# Fitting a helical minibinder to NifW

The site on NifW, the nitrogenase-stabilizing protein of Gloeothece citriformis, poses a problem of mixed chemistry. Its nonpolar patches lie among acidic and basic side chains, so a binder must cover the hydrocarbon while leaving each charge either water or a partner. All structures and binding effects described here come from computation, not experiment.

Target sequence: MMTTAKTFAEFKTLTDTEDYLQFFGIAYDQGFVNVNRLHILKQFSKLIEEVDAAFPTLSETEKLEKYGQAFEEAYELFKTSSPLETKLFKVFQEKPKDVVFLKDLTK

Starting binder, 93 residues: SNILIIMDEVLKKEAEKSAEGMAKVMIKLVKKNPDLSEEEIEELYEFAMSQYRKALYYALEEALSEEEMEKALEKIKKKIAKMVEKEIKKIKS

The two are predicted to dock like this:
Amino acid sequence: MMTTAKTFAEFKTLTDTEDYLQFFGIAYDQGFVNVNRLHILKQFSKLIEEVDAAFPTLSETEKLEKYGQAFEEAYELFKTSSPLETKLFKVFQEKPKDVVFLKDLTK
Amino acid sequence: SNILIIMDEVLKKEAEKSAEGMAKVMIKLVKKNPDLSEEEIEELYEFAMSQYRKALYYALEEALSEEEMEKALEKIKKKIAKMVEKEIKKIKS
């Protein structure tokens, strides 16, 4: 009898950041993922290397539980930084409408 | 291990999607700020590409040579520039 539980074989078929988030049932902000996917995935890769080294004899079910915790940790790690949106908003949202900047004069 | 090999392959595939994601954020900001000049839009593009370069190196410097990363970066920059140019024309038309 097949269960509907997540499997390690299914985990190995995942191909993008959203796949992992959906597989592990982690709610996410798409805009945040759009900017941070490489950082999140690389951190996840580092964390699961540590899990495998620390717990080499886990069952597949136990390993997936640890991997889910690792993915959530990786996702949360970068929430304190949104450099693209933050820098873009700083440059444009703090300009008063009637202020002329030097670069605007050279247009 | 096999898992780390799988993760490296996922990271390589995600490199293009990451650049597309950054372009989407940039396009959204341009839509919200219709008074931006072409020079300001170019500054946003260059900043976004510099952030993408940092992300690419962070994720793939152990899996790709510098030549492979620079080749990937150049291909992706051309694609993103076309995507951004297309969407900016729609906003101004």
């Amino acid at each position: 009898m097949m269960t509907t539980a997540k499997t390690f074989a299914e985990f190995k078929t995942l191909t993008d950041t959203e796949d992992y988030l959906q597989f592990f049932g982690i709610a996410y902000d798409q805009g945040f993922v759009n900017v941070n996917r490489l950082h999140i995935l690389k951190q996840f890769s580092k964390l699961i290397e540590e899990v495998d080294a620390a717990f080499p004899t886990l069952s597949e079910t136990e390993k997936l539980e640890k991997y889910g915790q690792a993915f959530e940790e990786a996702y949360e790690l970068f929430k304190t930084s949104s450099p693209l949106e933050t820098k873009l908003f700083k440059v444009f949202q703090e300009k008063p409408k009637d202020v002329v900047f030097l670069k605007d004069l050279t247009k | 291990s096999n898992i780390l090999i799988i993760m490296d392959e996922v990271l390589k595939k995600e490199a293009e999607k990451s650049a597309e994601g950054m372009a989407k954020v940039m396009i959204k900001l341009v839509k919200k700020n219709p008074d931006l000049s072409e020079e300001e839009i170019e500054e946003l593009y260059e900043f976004a590409m510099s952030q993408y370069r940092k992300a690419l190196y962070y994720a793939l410097e152990e899996a790709l040579s510098e030549e492979e990363m620079e080749k990937a970066l150049e291909k992706i920059k051309k694609k993103i520039a076309k995507m951004v140019e297309k969407e900016i024309k729609k906003i101004k038309s």

The binder's first helix runs along the site, setting Met7 against target Tyr20, Phe44, Ser45 and Ile48, and Glu14 against target Thr17 and Arg37. Its second helix meets the target around Lys42 and Leu88. Each round makes its swaps in the current lead, the best binder so far, and is judged against it.

## Round 1: glutamate 14 to aspartate, methionine 83 to glutamine

The pair leaves the score about level, and the starting design stays. Binder Asp14 keeps the salt bridge to target Arg37 and the hydrogen bond to the Thr17 side chain, but loses the bond to that residue's backbone. A shorter acid apparently suffices. Binder position 83 makes no lasting contact in either form.

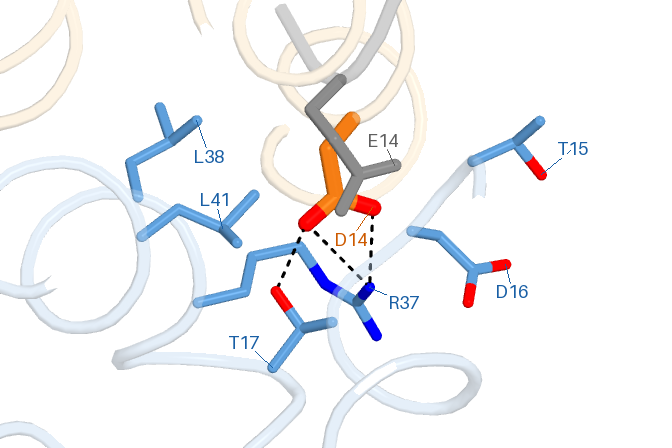
Glutamate 14 (gray) to aspartate (orange), with target residues including Asp16, Thr17 and Arg37 in blue. The close-ups each come from a single predicted structure, whose polar contacts are dashed; the description keeps to bonds found in a majority of the models.

## Round 2: methionine 22 to histidine, tyrosine 58 to phenylalanine

This variant is expected to be a stronger binder and becomes the current lead. Binder residue 22 moves from target Leu84 to Val35, while Phe58 lies against target His39 and Lys42 as tyrosine did. Dropping the hydroxyl may make the ring cheaper to bury, though either swap could be responsible.

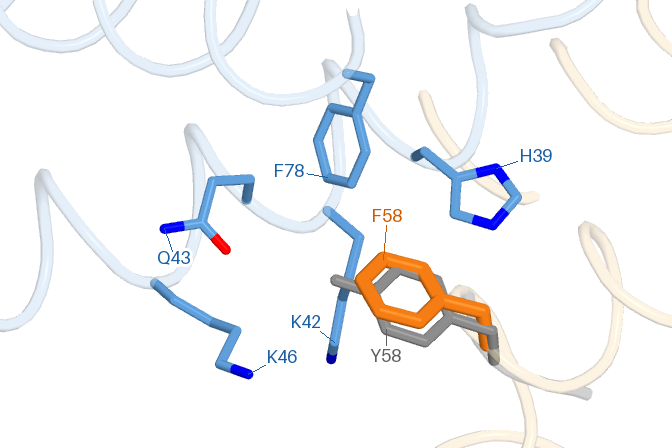
Tyrosine 58 to phenylalanine, beside target His39, Lys42 and Phe78.

## Round 3: leucine 4 to lysine, isoleucine 6 to leucine, phenylalanine 58 to methionine

Predicted binding hardly moves, and none of the swaps is kept. Each side chain inherits its predecessor's target neighbors: Glu49 for binder Lys4, Lys12 for Leu6, and His39 and Lys42 for Met58. A flexible nonpolar chain seems able to stand in for the ring.

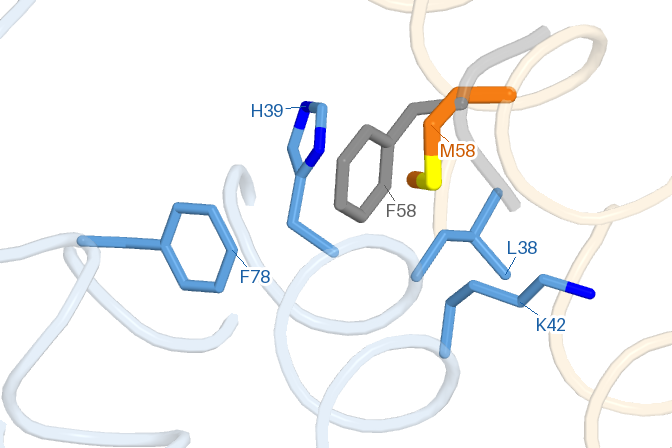
Phenylalanine 58 to methionine, with target Leu38, His39 and Lys42.

## Round 4: isoleucine 3 to leucine, leucine 56 to phenylalanine, glutamate 62 to aspartate

By the score this is roughly a tie, so the current lead stands. The binder shifts on the target, and its Leu3 keeps target Ile48 while exchanging Phe11 for Phe8, Lys12 and Tyr67. Binder Asp62 preserves the salt bridge to target Lys42, and position 56 still only grazes target Leu38.

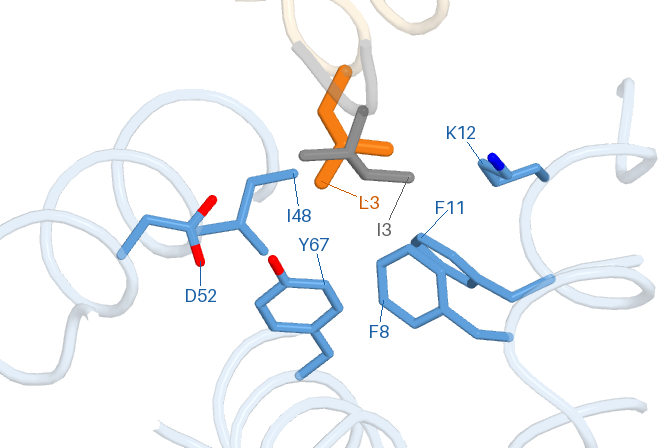
Isoleucine 3 to leucine, among target Phe8, Phe11, Ile48 and Tyr67.

## Round 5: isoleucine 3 to leucine, glutamine 51 to glutamate, leucine 56 to phenylalanine

The result is slightly superior by the score, and all three swaps carry forward. Where binder Gln51 touched target Pro83, Glu51 rests on target Leu84 and forms a salt bridge with Lys87. Binder Leu3 adds target Tyr67 to Phe11 and Ile48, while binder Phe56 stays peripheral. The new charge pair is a plausible cause, but round 4 is an imperfect control because it also alters position 62.

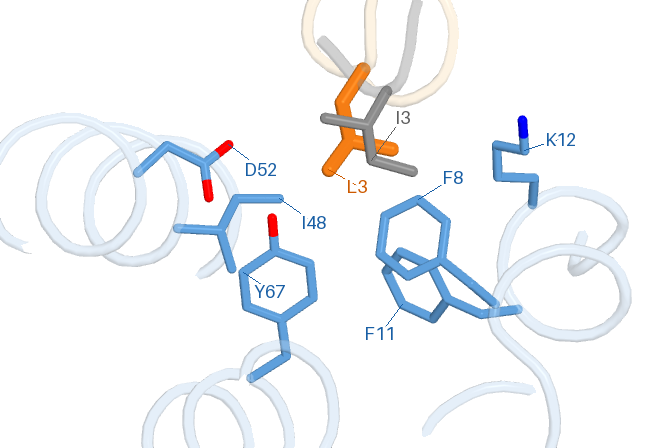
Isoleucine 3 to leucine, near target Phe11, Ile48 and Tyr67.

## Round 6: lysine 13 to tyrosine, leucine 29 to tyrosine

Expected binding is much the same, and both swaps are set aside. Binder Tyr13 settles against target Thr15, which lysine only brushed, and Tyr29 covers target Leu88 and Phe89 as leucine did. The rings appear to fit without adding any net benefit.

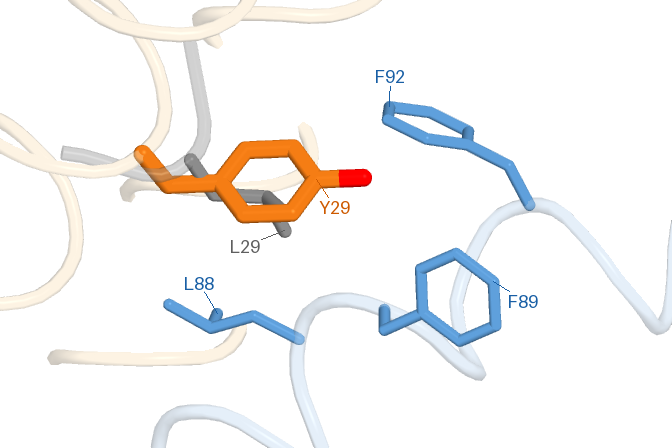
Leucine 29 to tyrosine, with target Leu88, Phe89 and Phe92.

## Round 7: methionine 7 to leucine, alanine 48 to serine, phenylalanine 58 to tyrosine

This combination is expected to be a weaker binder and is dropped. Binder Leu7 retains methionine's partners and adds target Ile48. Ser48 meets target Leu84, where alanine skimmed Leu88, and binder Tyr58 gains target Phe78 and a hydrogen bond to Gln43. These gains do not explain the decline. Burying two hydroxyls may be costly, as may contacts lost by binder His22, Val25 and Leu29.

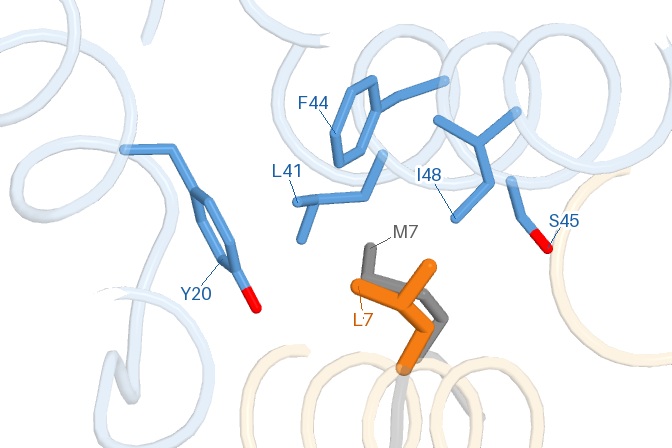
Methionine 7 to leucine, among target Tyr20, Phe44, Ser45 and Ile48.

## Round 8: histidine 22 to methionine, valine 25 to alanine

Neither superior nor inferior by the score, this pair is not adopted. Binder Met22 touches target Val35 and Leu84 as histidine did. The small Ala25 largely gives up valine's hold on target Leu84, Glu85 and Leu88, but binder Leu29 picks up the first two, perhaps compensating.

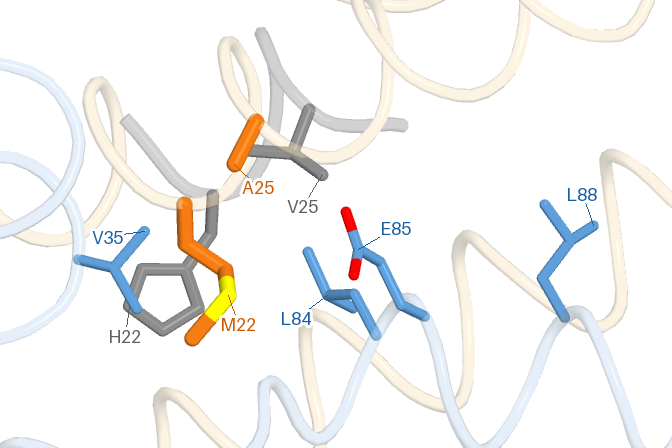
Histidine 22 to methionine and valine 25 to alanine, with target Val35, Leu84, Glu85 and Leu88.

## Round 9: leucine 4 to lysine, isoleucine 6 to leucine

A slightly stronger binder is expected, and it becomes the current lead. Binder Leu6 stays against target Lys12. Position 4, previously just within reach of target Ser45, now puts a positive charge near target Lys42, which hardly explains a gain. A renewed contact between binder Met7 and target Ile48 may contribute.

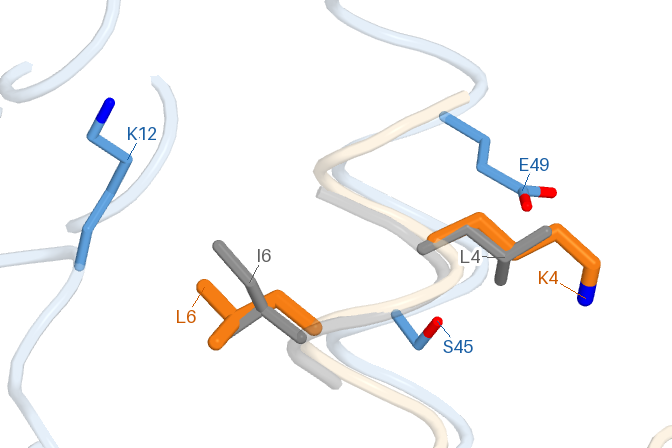
Leucine 4 to lysine and isoleucine 6 to leucine, with target Lys12, Ser45 and Glu49.

## Round 10: glutamate 14 to serine, leucine 29 to isoleucine, glutamate 62 to tryptophan

The variant is inferior by the score and is discarded. Binder Ser14 hydrogen bonds to target Asp16 and the Thr15 backbone, but forfeits the bonds to Thr17 and the salt bridge to Arg37. Binder Trp62 leans on target Lys42 without balancing its charge, while Ile29 keeps target Leu88 and adds Glu85. Losing both acids is the likeliest cause, although neither loss is isolated.

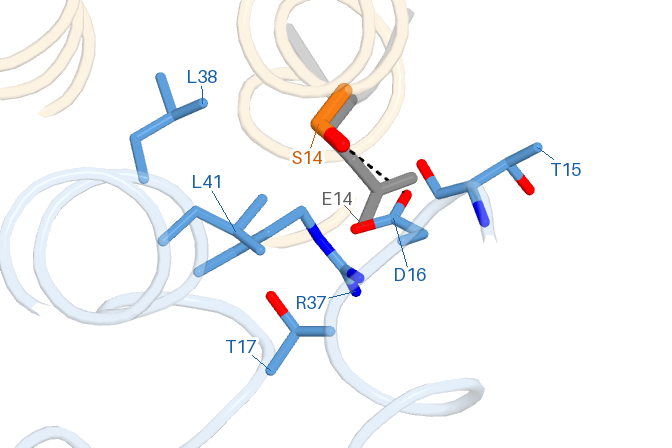
Glutamate 14 to serine, beside target Thr15, Asp16, Thr17 and Arg37.

## Round 11: lysine 13 to asparagine, glutamate 40 to isoleucine

Little changes in predicted affinity, and the current lead holds. Binder Asn13 loses lysine's faint contact with target Thr15. Ile40 finds target Phe101, whereas glutamate had no steady partner. This added nonpolar contact brings no evident net reward.

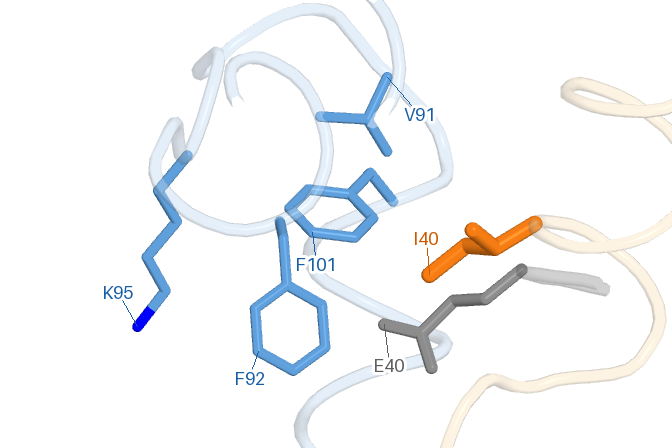
Glutamate 40 to isoleucine, near target Phe92, Lys95 and Phe101.

## Round 12: valine 25 to glutamate, phenylalanine 58 to isoleucine

The score is essentially unchanged, so neither swap is retained. Binder residue 25 leaves target Leu84 and Glu85 for Gly31, Asn34 and Val35, hydrogen bonding to Asn34. Binder Ile58 only skims target His39 and Lys42, which the ring covered. Gains and losses may cancel.

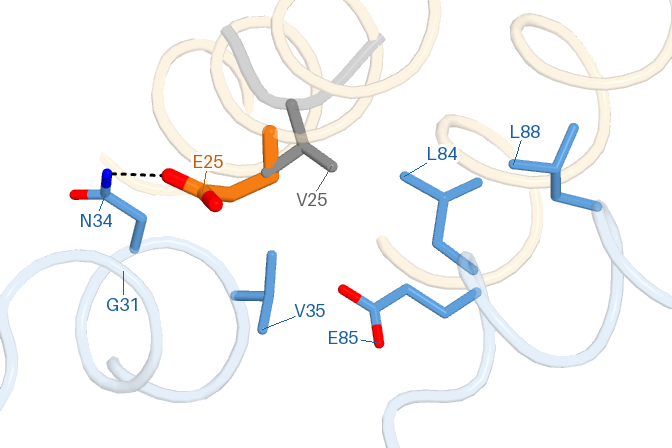
Valine 25 to glutamate, with target Gly31, Asn34, Val35 and Leu84.

## Round 13: methionine 7 to leucine, histidine 22 to phenylalanine, glutamate 43 to lysine

This design is expected to bind about as well as the current lead, which stays. Binder Leu7 and Phe22 keep their predecessors' largely nonpolar partners, suggesting some freedom of shape at both positions. Reversing the charge at binder position 43 trades a salt bridge with target Lys95 for contact with Phe101.

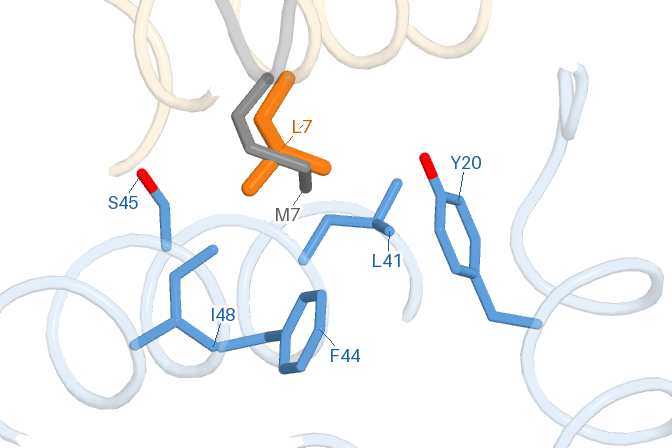
Methionine 7 to leucine, beside target Tyr20, Leu41, Phe44 and Ile48.

## Round 14: histidine 22 to lysine, glutamate 51 to glutamine

Weaker binding is predicted, and the pair is rejected. Binder Gln51 still touches target Leu84 but loses the salt bridge to Lys87. Binder Lys22 also stays on Leu84, and hydrogen bonds to the backbone of target Val35, a residue histidine rested against. The lost charge pair fits round 5, though placing lysine on a nonpolar patch could also carry a penalty.

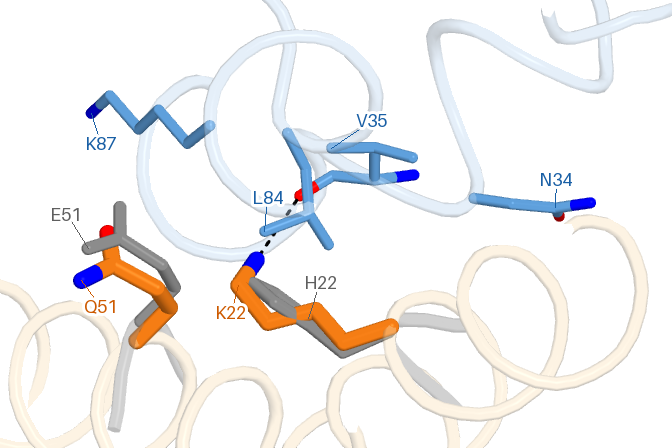
Histidine 22 to lysine and glutamate 51 to glutamine, with target Val35, Leu84 and Lys87.

## Round 15: methionine 26 to isoleucine, phenylalanine 47 to tyrosine

These swaps score on a par with the current lead and go no further. Binder Tyr47 keeps target Lys87, Leu88 and Val91 and adds Leu84, so there seems to be room for its hydroxyl. Binder position 26 remains at the fringe of target Leu88.

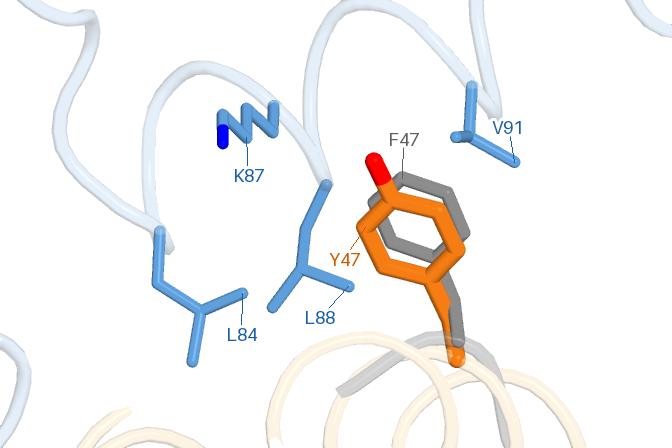
Phenylalanine 47 to tyrosine, among target Leu84, Lys87, Leu88 and Val91.

## Round 16: alanine 15 to valine, histidine 22 to methionine

No real change in binding is expected, and the current lead remains. Despite its extra bulk, binder Val15 scarcely reaches target Leu38, just like alanine. Binder Met22 keeps target Leu84 and releases Val35, again suggesting that histidine is not essential here.

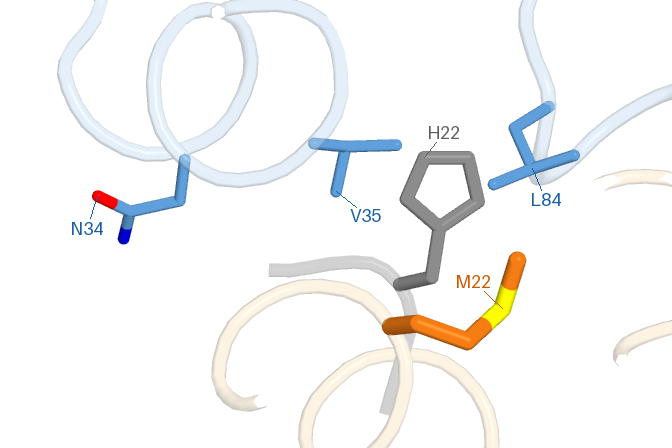
Histidine 22 to methionine, near target Asn34, Val35 and Leu84.

## The swaps carried forward

The best design overall is that of round 9, which is far superior to the start by the score and has a confidently predicted interface. It carries Leu3, Lys4, Leu6, His22, Glu51, Phe56 and Phe58.

Final binder: SNLKILMDEVLKKEAEKSAEGHAKVMIKLVKKNPDLSEEEIEELYEFAMSEYRKAFYFALEEALSEEEMEKALEKIKKKIAKMVEKEIKKIKS

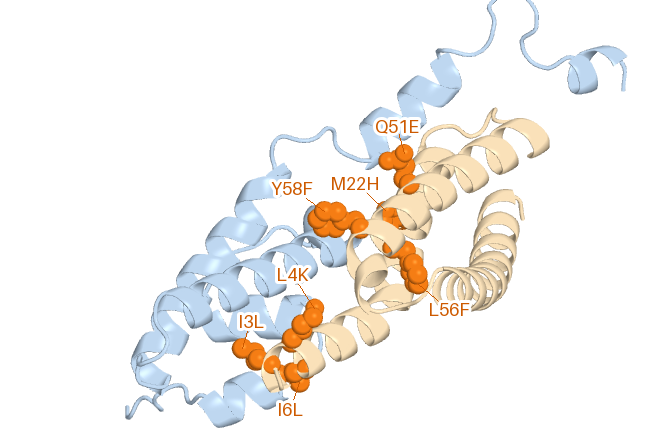
The final complex, with the target pale blue, the binder pale orange and side chains that differ from the start as orange spheres.

## What NifW asks of a binder

The predictions favor acids facing three of the target's basic residues: binder position 14 opposite Arg37, 51 opposite Lys87 and 62 opposite Lys42. Aspartate appears acceptable at 14 and 62, whereas both variants that remove charge from this set fare worse. The salt bridge to target Lys95 seems more dispensable.

Around these charge pairs, the models favor mostly nonpolar cover with latitude in shape. Leucine or isoleucine at binder position 3 and methionine or leucine at 7 suit the patch around target Ile48. Histidine, methionine or phenylalanine at 22 and an aromatic ring at 47 suit the surface around target Leu84 and Leu88. At 58, phenylalanine covers target His39 and Lys42, with methionine and isoleucine tolerated.

Besides losing those acids, the choices to avoid are lysine at binder position 22 and hydroxyls at 48 and 58. Each is tested only alongside other swaps, so these cautions remain inferences.